# Fitting a minibinder to ribosome-binding factor A

How can a small helical protein cover exposed hydrophobic side chains while accommodating the charges around them? That is the problem posed by this site on ribosome-binding factor A from an unclassified Candidatus Omnitrophota bacterium, where leucine, isoleucine, valine and phenylalanine lie among glutamates, lysines and histidines.

Target sequence: MSQRSEQVAEELRKIISVILLEDINDPRKGFITITRIALTSDLRFARIFYSVLGDDATKENTRAVLEENAGYIRKLAAEQINMKYAIELKFELDKSIEHSFHIDEVLKKLKKNETVDES

Starting binder, 77 residues: HMSPEERAADEERRQARFPRNLRANFRTLRDLRRLLTRVLASGSLPAEEVERALADVDGLRATQHEVWEAFEERHPQ

Predicted starting complex, target first:
């Protein structure tokens, strides 16, 4: 990965993160984190990896919001990135084990332990 | 010369000016950290598992601070 590609990827990660925070206000959108960006060496295509804190329904709702707003997000990102063209974006749920939230697993166990403890 | 309590209240007021999504995220992480800290102290689950979840909360919090900084750079005051 070139130094320029890494710099553009990091800038894009910040830009996308702020767009999601500021410009995408759909209440179905969950706690989303942009975990990494895989940008092609020609800087024309970016895989935007994200994770969502919560259950499967929350993850699906968040995916739907991203899909419904993909063109808008791309347009806003193109306006902010210092390049002559819009980078193609593809949002993908980050399935790496390092970004699996142990939080969700612990919360499941707490629900079971809570009922057992009271009984 | 802010006290710790005044510093925490000031941080909450600053966070109240954020977009709704950022405020909700910080609130979620605060609540999770409080819960997981109680669980760790109680011993009701293996400490290693709870500590991994706490590390996830801390990592997410650091990421949210990066987003906050990026937002502030686009909205200087």
């Amino acid at each position: 990965m070139s130094q320029r590609s890494e710099q553009v990827a990091e800038e894009l990660r910040k830009i996308i993160s702020v767009i999601l925070l500021e410009d995408i206000n759909d209440p179905r959108k969950g706690f989303i984190t942009i975990t990494r960006i895989a940008l092609t060496s020609d800087l024309r295509f970016a895989r935007i990896f994200y994770s969502v804190l919560g259950d499967d329904a929350t993850k699906e709702n968040t995916r739907a919001v991203l899909e419904e707003n993909a063109g808008y997000i791309r347009k806003l990102a193109a306006e902010q990135i210092n390049m002559k063209y819009a980078i193609e974006l593809k949002f993908e749920l980050d399935k790496s084990i390092e970004h699996s939230f142990h939080i969700d697993e612990v919360l499941k166990k707490l629900k079971k332990n809570e009922t057992v403890d009271e009984s | 010369h802010m006290s710790p309590e005044e510093r925490a209240a000031d941080e909450e007021r600053r966070q109240a000016r954020f977009p709704r999504n950022l405020r909700a995220n910080f609130r979620t992480l605060r609540d999770l950290r409080r819960l997981l800290t109680r669980v760790l102290a109680s011993g009701s689950l293996p400490a290693e598992e709870v500590e991994r979840a706490l590390a996830d909360v801390d990592g997410l919090r650091a990421t949210q601070h990066e987003v906050w900084e990026a937002f502030e750079e686009r909205h200087p005051q």

All structures and outcomes here come from computer prediction, with no laboratory measurement behind them. Each mutant is compared with the parent, the best design so far. Replacements are always in the binder, and the residues they contact belong to the target.

## R17T and R52L

Binder R17, in helix 1, has no stable contact, while R52, in helix 2, rests against target H102. With both replaced, predicted affinity is essentially unchanged, and the parent stays. T17 reaches target E22 and L52 still meets H102, suggesting that this contact needs no positive charge.

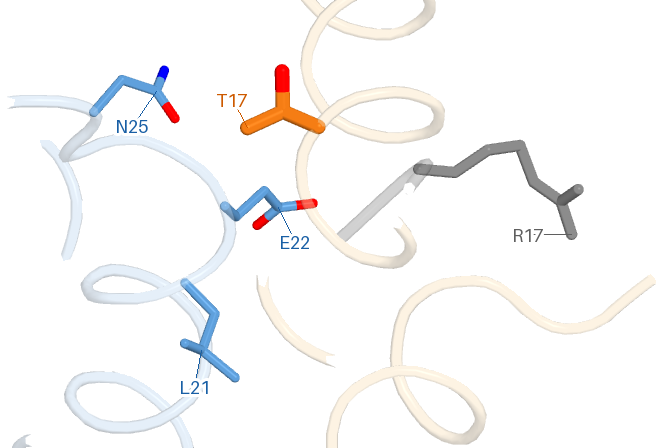
R17T near target L21, E22 and N25, with the old binder overlaid on the new pose (old side chain gray, new orange, target residues blue). Each close-up shows one of several predicted models, with close polar atoms joined by dashes; some don't hold up in repeat predictions, and the text doesn't count them.

## L29K, V39I and R74E

Binder L29 and V39 lie against target F31 and L110, while R74 touches V18 and hydrogen-bonds to Q80. Predicted affinity decreases sharply, and no reliable pose emerges. A charge beside F31 or an acid near target E22 could be responsible, but the effects cannot be separated.

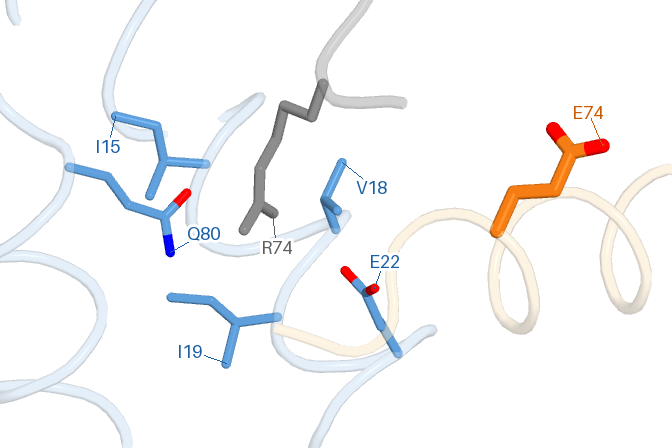
R74E overlaid on the parent's pose, with target I15, V18, I19, E22 and Q80.

## L29F, R52T and A70L

The original residues contact target F31, H102 and K14, respectively. This mutant underperforms badly in silico and cannot be placed with confidence. Two side chains grow, so crowding is one possible cause.

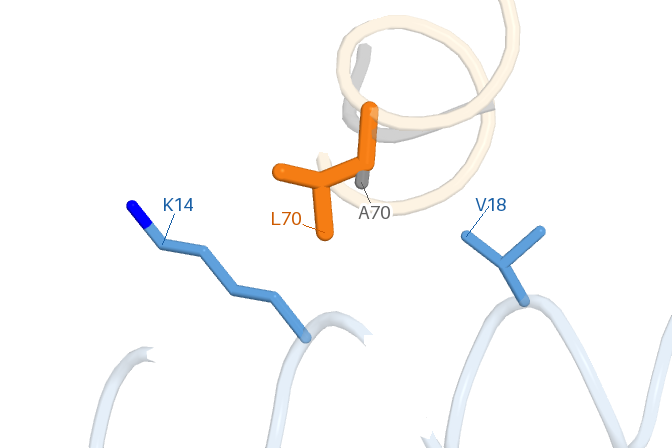
A70L beside target K14 and V18.

## T28I and L60Y

Binder T28 touches target F31, and L60 touches T33. The mutant performs on a par with the parent in silico and is set aside. I28 keeps its partner, while Y60 spreads across target F31, L53, H99, S100 and I103. Elsewhere, salt bridges form and hydrogen bonds disappear, so the broader contact may be offset.

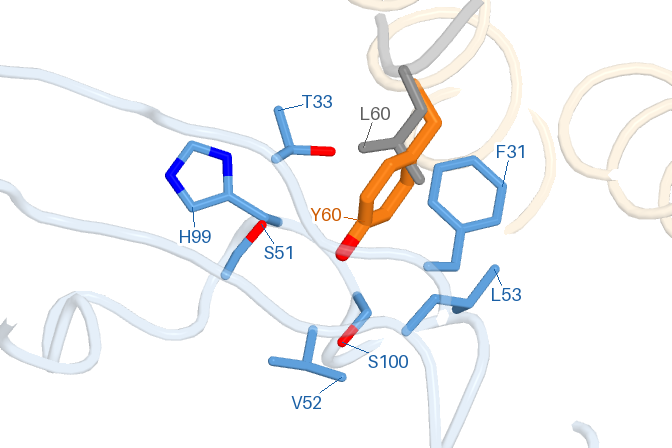
L60Y among target F31, T33, S51, V52, L53, H99 and S100.

## L36E, L60I and H75F

Binder L36 meets target V106, L60 meets T33, and H75, just beyond helix 2, hydrogen-bonds to E22. Predicted affinity decreases steeply, leaving no trustworthy pose. Burying glutamate against valine is probably costly, and phenylalanine cannot supply histidine's hydrogen bond.

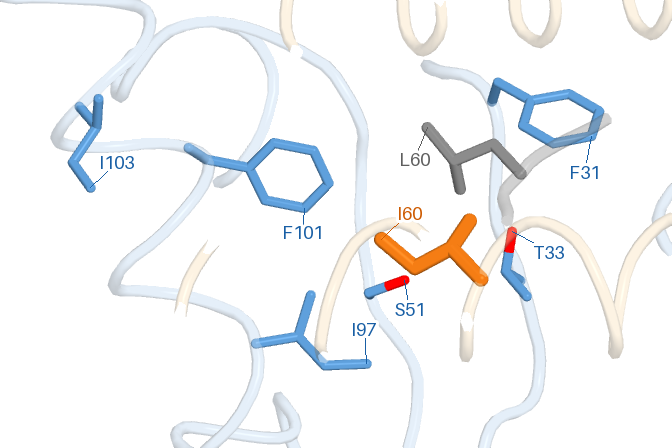
L60I with target F31, T33, S51, I97, F101 and I103.

## N25D, D56S and A70T

Binder N25 lies against target F31, and A70 against K14. D56 touches I103 and hydrogen-bonds to both the backbone and side chain of H102. The mutant underperforms in silico. D25 keeps its contact and T70 adds target V18, but S56 trades the H102 bonds for one to the H99 backbone, a plausible source of the loss.

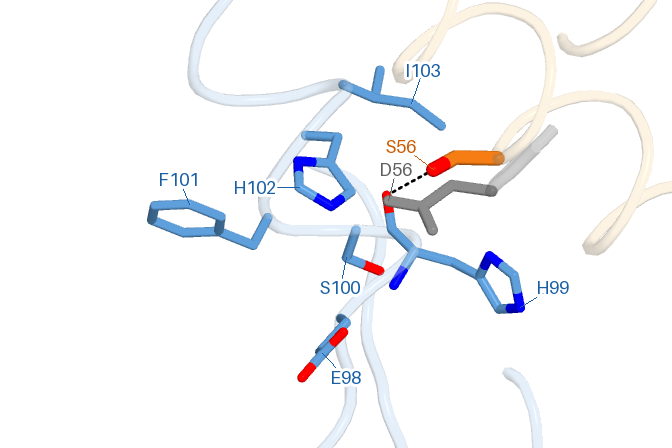
D56S beside target residues E98 through I103.

## N25S and R52E

Binder N25 and R52 contact target F31 and H102. Here predicted affinity decreases. Both new side chains keep those partners, so the contacts offer little explanation.

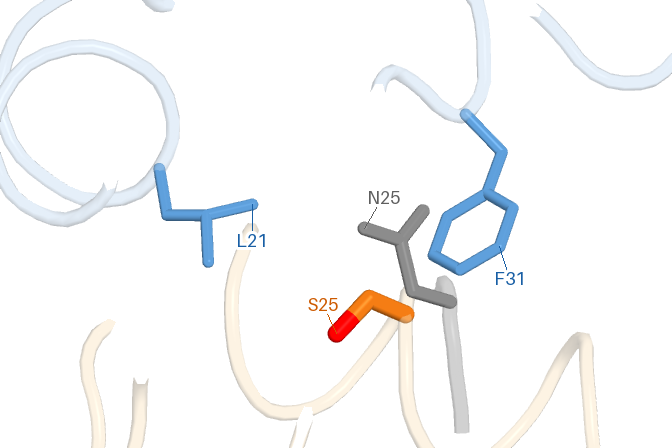
N25S near target L21 and F31.

## N25D and V67S

Binder N25 borders target F31, while V67 sits against S17 and L21. A large decrease in predicted affinity follows, with no dependable pose. Both replacements make hydrophobic contacts more polar, which probably raises the cost of displacing water.

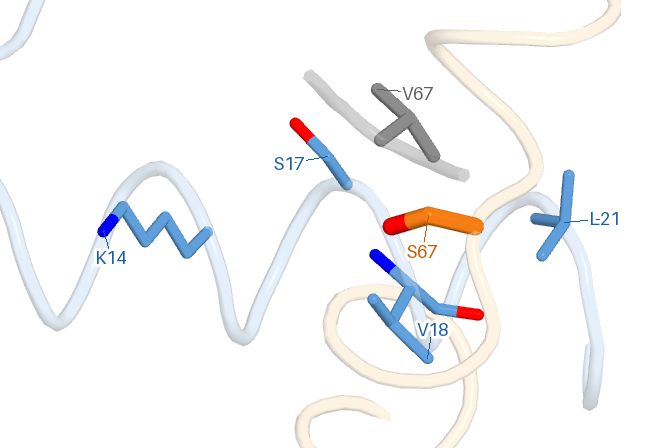
V67S overlaid on the parent's pose, with target K14, S17, V18 and L21.

## N25L and A53V

Besides the binder's N25 against target F31, this mutant alters A53, which nestles among H102, I103 and V106. It underperforms by a wide margin in silico, and its placement is uncertain. A space that suits alanine may not admit branched valine, though N25L could also contribute.

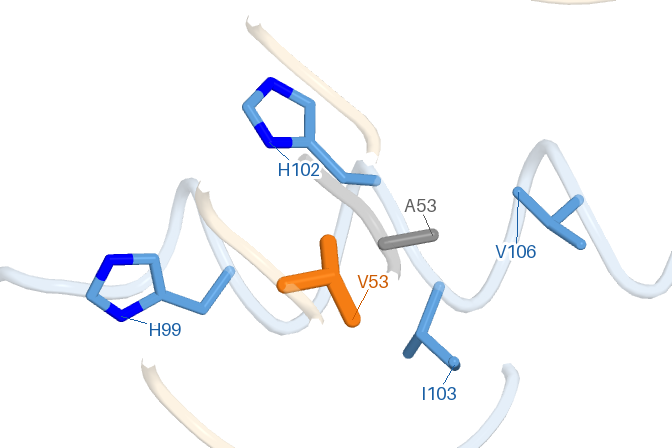
A53V among target H99, H102, I103 and V106.

## L29F and L35T

These helix 1 leucines cover target F31 and L110, respectively. Predicted affinity decreases with the pair. F29 remains on F31, but the shorter, more polar T35 only grazes L110, and binder T28 loses F31. Poorer hydrophobic coverage is a likely reason.

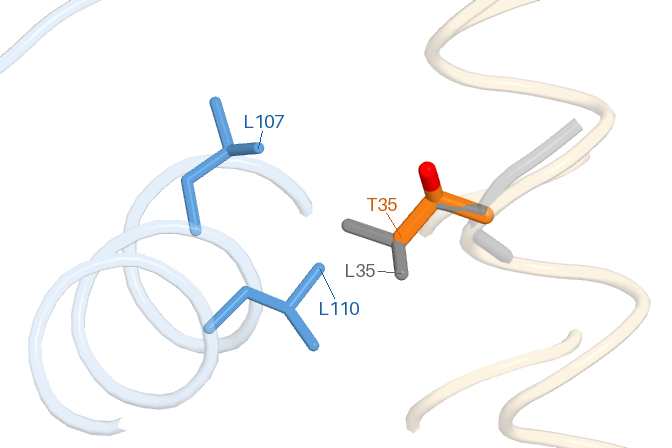
L35T near target L107 and L110.

## R17T, R52L and G59R

Binder R17 and G59 have no persistent partners, while R52 touches target H102. Predicted affinity increases, and this mutant becomes the parent. L52 retains H102, T17 brushes L21, E22 and N25, and R59 just reaches E98. Binder F18 also gains target V18 and L21, and R14 gains E22.

Because R17T and R52L together were neutral, G59R makes the difference in this background. Arginine may offer a weak attraction to target E98, and replacing glycine may steady helix 2.

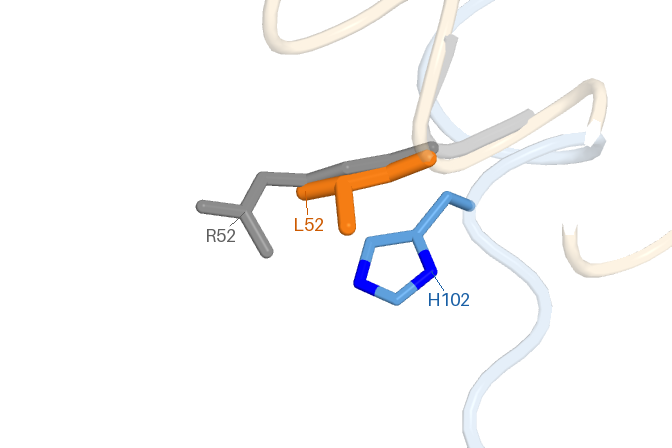
R52L against target H102.

## V50A, D56R and L60F

Binder V50 lightly touches target V106, L60 skims T33 and I103, and D56 hydrogen-bonds to H102. The mutant underperforms the new parent severely in silico, with no credible pose. Arginine cannot accept hydrogen bonds as aspartate does, making D56R a reasonable suspect.

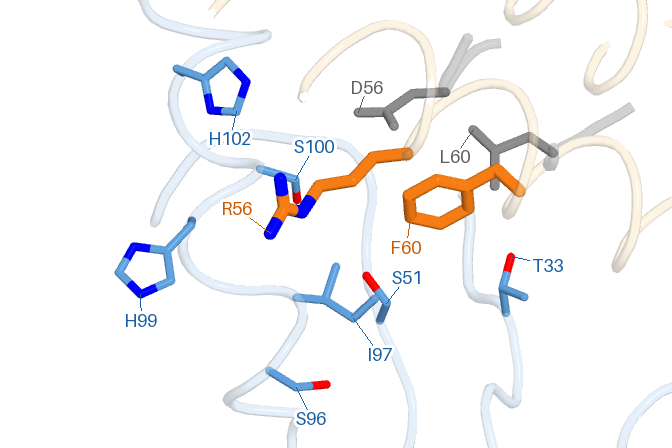
D56R and L60F with target T33, S51, S96, I97, H99, S100 and H102.

## T63I and V67Y

Binder T63 contacts target T33, and V67 now contacts S17 and V18. Predicted affinity decreases greatly. Yet I63 keeps T33, while Y67 touches S17 and L21 and hydrogen-bonds to the I34 backbone. The bulky ring may disturb how helix 2 sits, since binder R74 also loses target I15. An extra hydrogen bond does not guarantee a better fit.

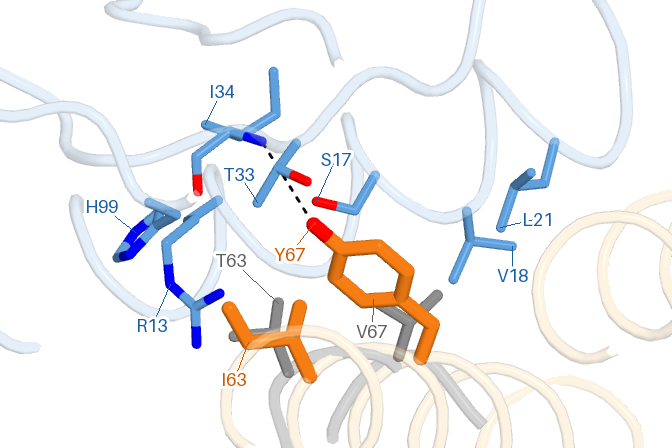
V67Y and T63I with target R13, S17, V18, L21, T33, I34 and H99.

## L52F, Q64N and R74A

Binder L52 meets target H102 and Q64 meets F31, while R74 touches I15 and forms a salt bridge with E11. The combination underperforms in silico. F52 holds its contact, but N64 hardly reaches F31 and A74 has no lasting partner. Lost reach and charge pairing probably account for the decline.

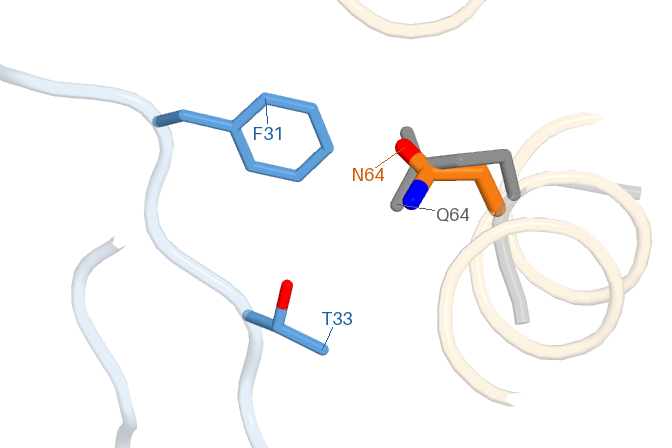
Q64N near target F31 and T33.

## A53L, R59K and R74N

Binder A53 fits against target H102, I103 and V106, R59 grazes E98, and R74 engages E11 and I15. Predicted affinity decreases drastically, and no convincing pose is found. As with valine, leucine may overfill position 53, although losing the R74 salt bridge could matter too.

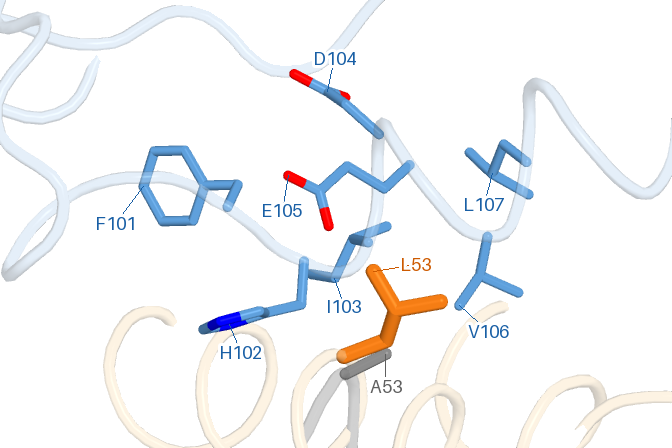
A53L overlaid on the parent's pose, beside target residues F101 through L107.

## T28I and R30A

Binder T28 rests on target F31, whereas R30 has no regular partner. Predicted affinity holds roughly steady, so the parent is retained. I28 still touches F31 and A30 remains free, consistent with two tolerant positions.

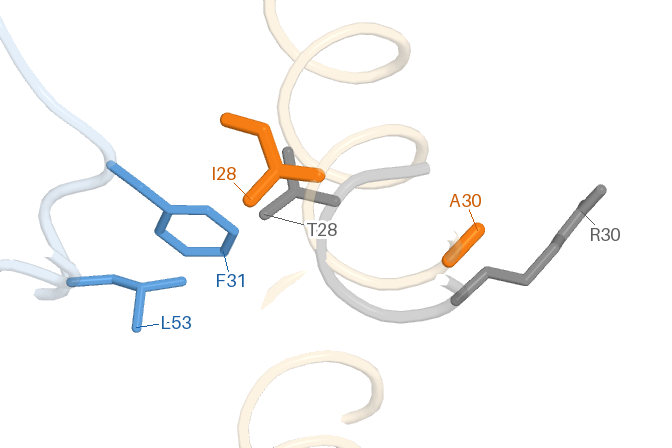
T28I and R30A with target F31 and L53.

## P19R and T28I

In this parent, binder P19 has no stable target contact, and T28 touches target F31. The mutant outperforms it in silico and becomes the next parent. I28 stays on F31 and R19 finds no steady partner, so contacts do not explain the gain. T28I has appeared in two neutral mutants, which points toward P19R without isolating it. Removing proline may let helix 1 form more regular backbone hydrogen bonds.

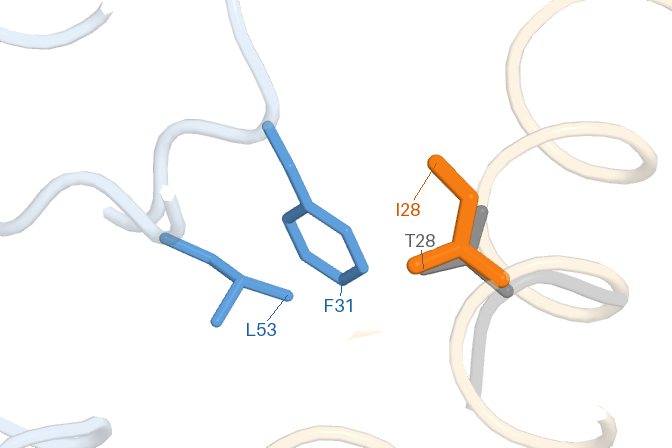
T28I beside target F31 and L53.

## H65A and V67I

Binder H65 makes no consistent contact, and V67 lies against target S17 and V18. Predicted affinity is about the same, and the parent stays. I67 keeps both partners and A65 has none, while binder H75 loses its hydrogen bond to target E22. Position 67 apparently accommodates one extra carbon.

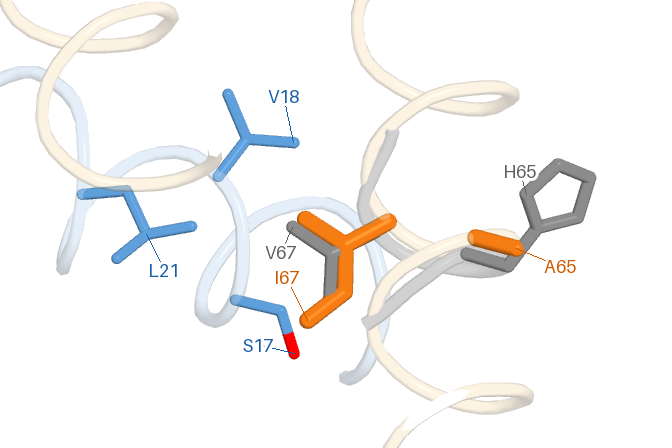
V67I and H65A with target S17, V18 and L21.

## The resulting design

The best design carries R17T, P19R, T28I, R52L and G59R. It far outperforms the starting binder in silico, with a confidently modelled interface. In this structure, binder R59 hydrogen-bonds to the target H99 backbone, and binder R14 forms salt bridges with target E22 and D23.

Final sequence: HMSPEERAADEERRQATFRRNLRANFRILRDLRRLLTRVLASGSLPAEEVELALADVDRLRATQHEVWEAFEERHPQ

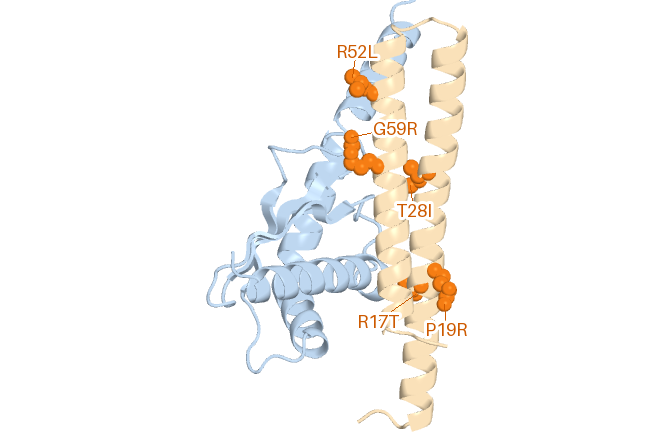
The final complex, with the target pale blue, the binder pale orange and the changed side chains as orange spheres.

## What this target wants from a binder

The predictions favor hydrophobic coverage of the target helix bearing I103, V106, L107 and L110, supplied by binder L32, L36, V39, L45 and V57. Beside it, they favor a small alanine at binder position 53 and an aspartate at 56 that hydrogen-bonds to target H102. Target F31 is surrounded by binder N25, I28, L29 and Q64. Around target S17, V18 and L21, the preferred side chains are valine or isoleucine at binder position 67, with phenylalanines at 18 and 71.

At the edges, the models favor long polar side chains: binder R59 and R74, with E49 and E66 pairing with target K109 and R13. A proline-free position 19 may also help.

The predictions argue against enlarging binder A53, replacing D56 or N25, shortening or reversing the charge of R74, placing serine or tyrosine at 67, and putting polar groups at 29, 35 or 36. These cautions are tentative, because each comes from mutants carrying several replacements.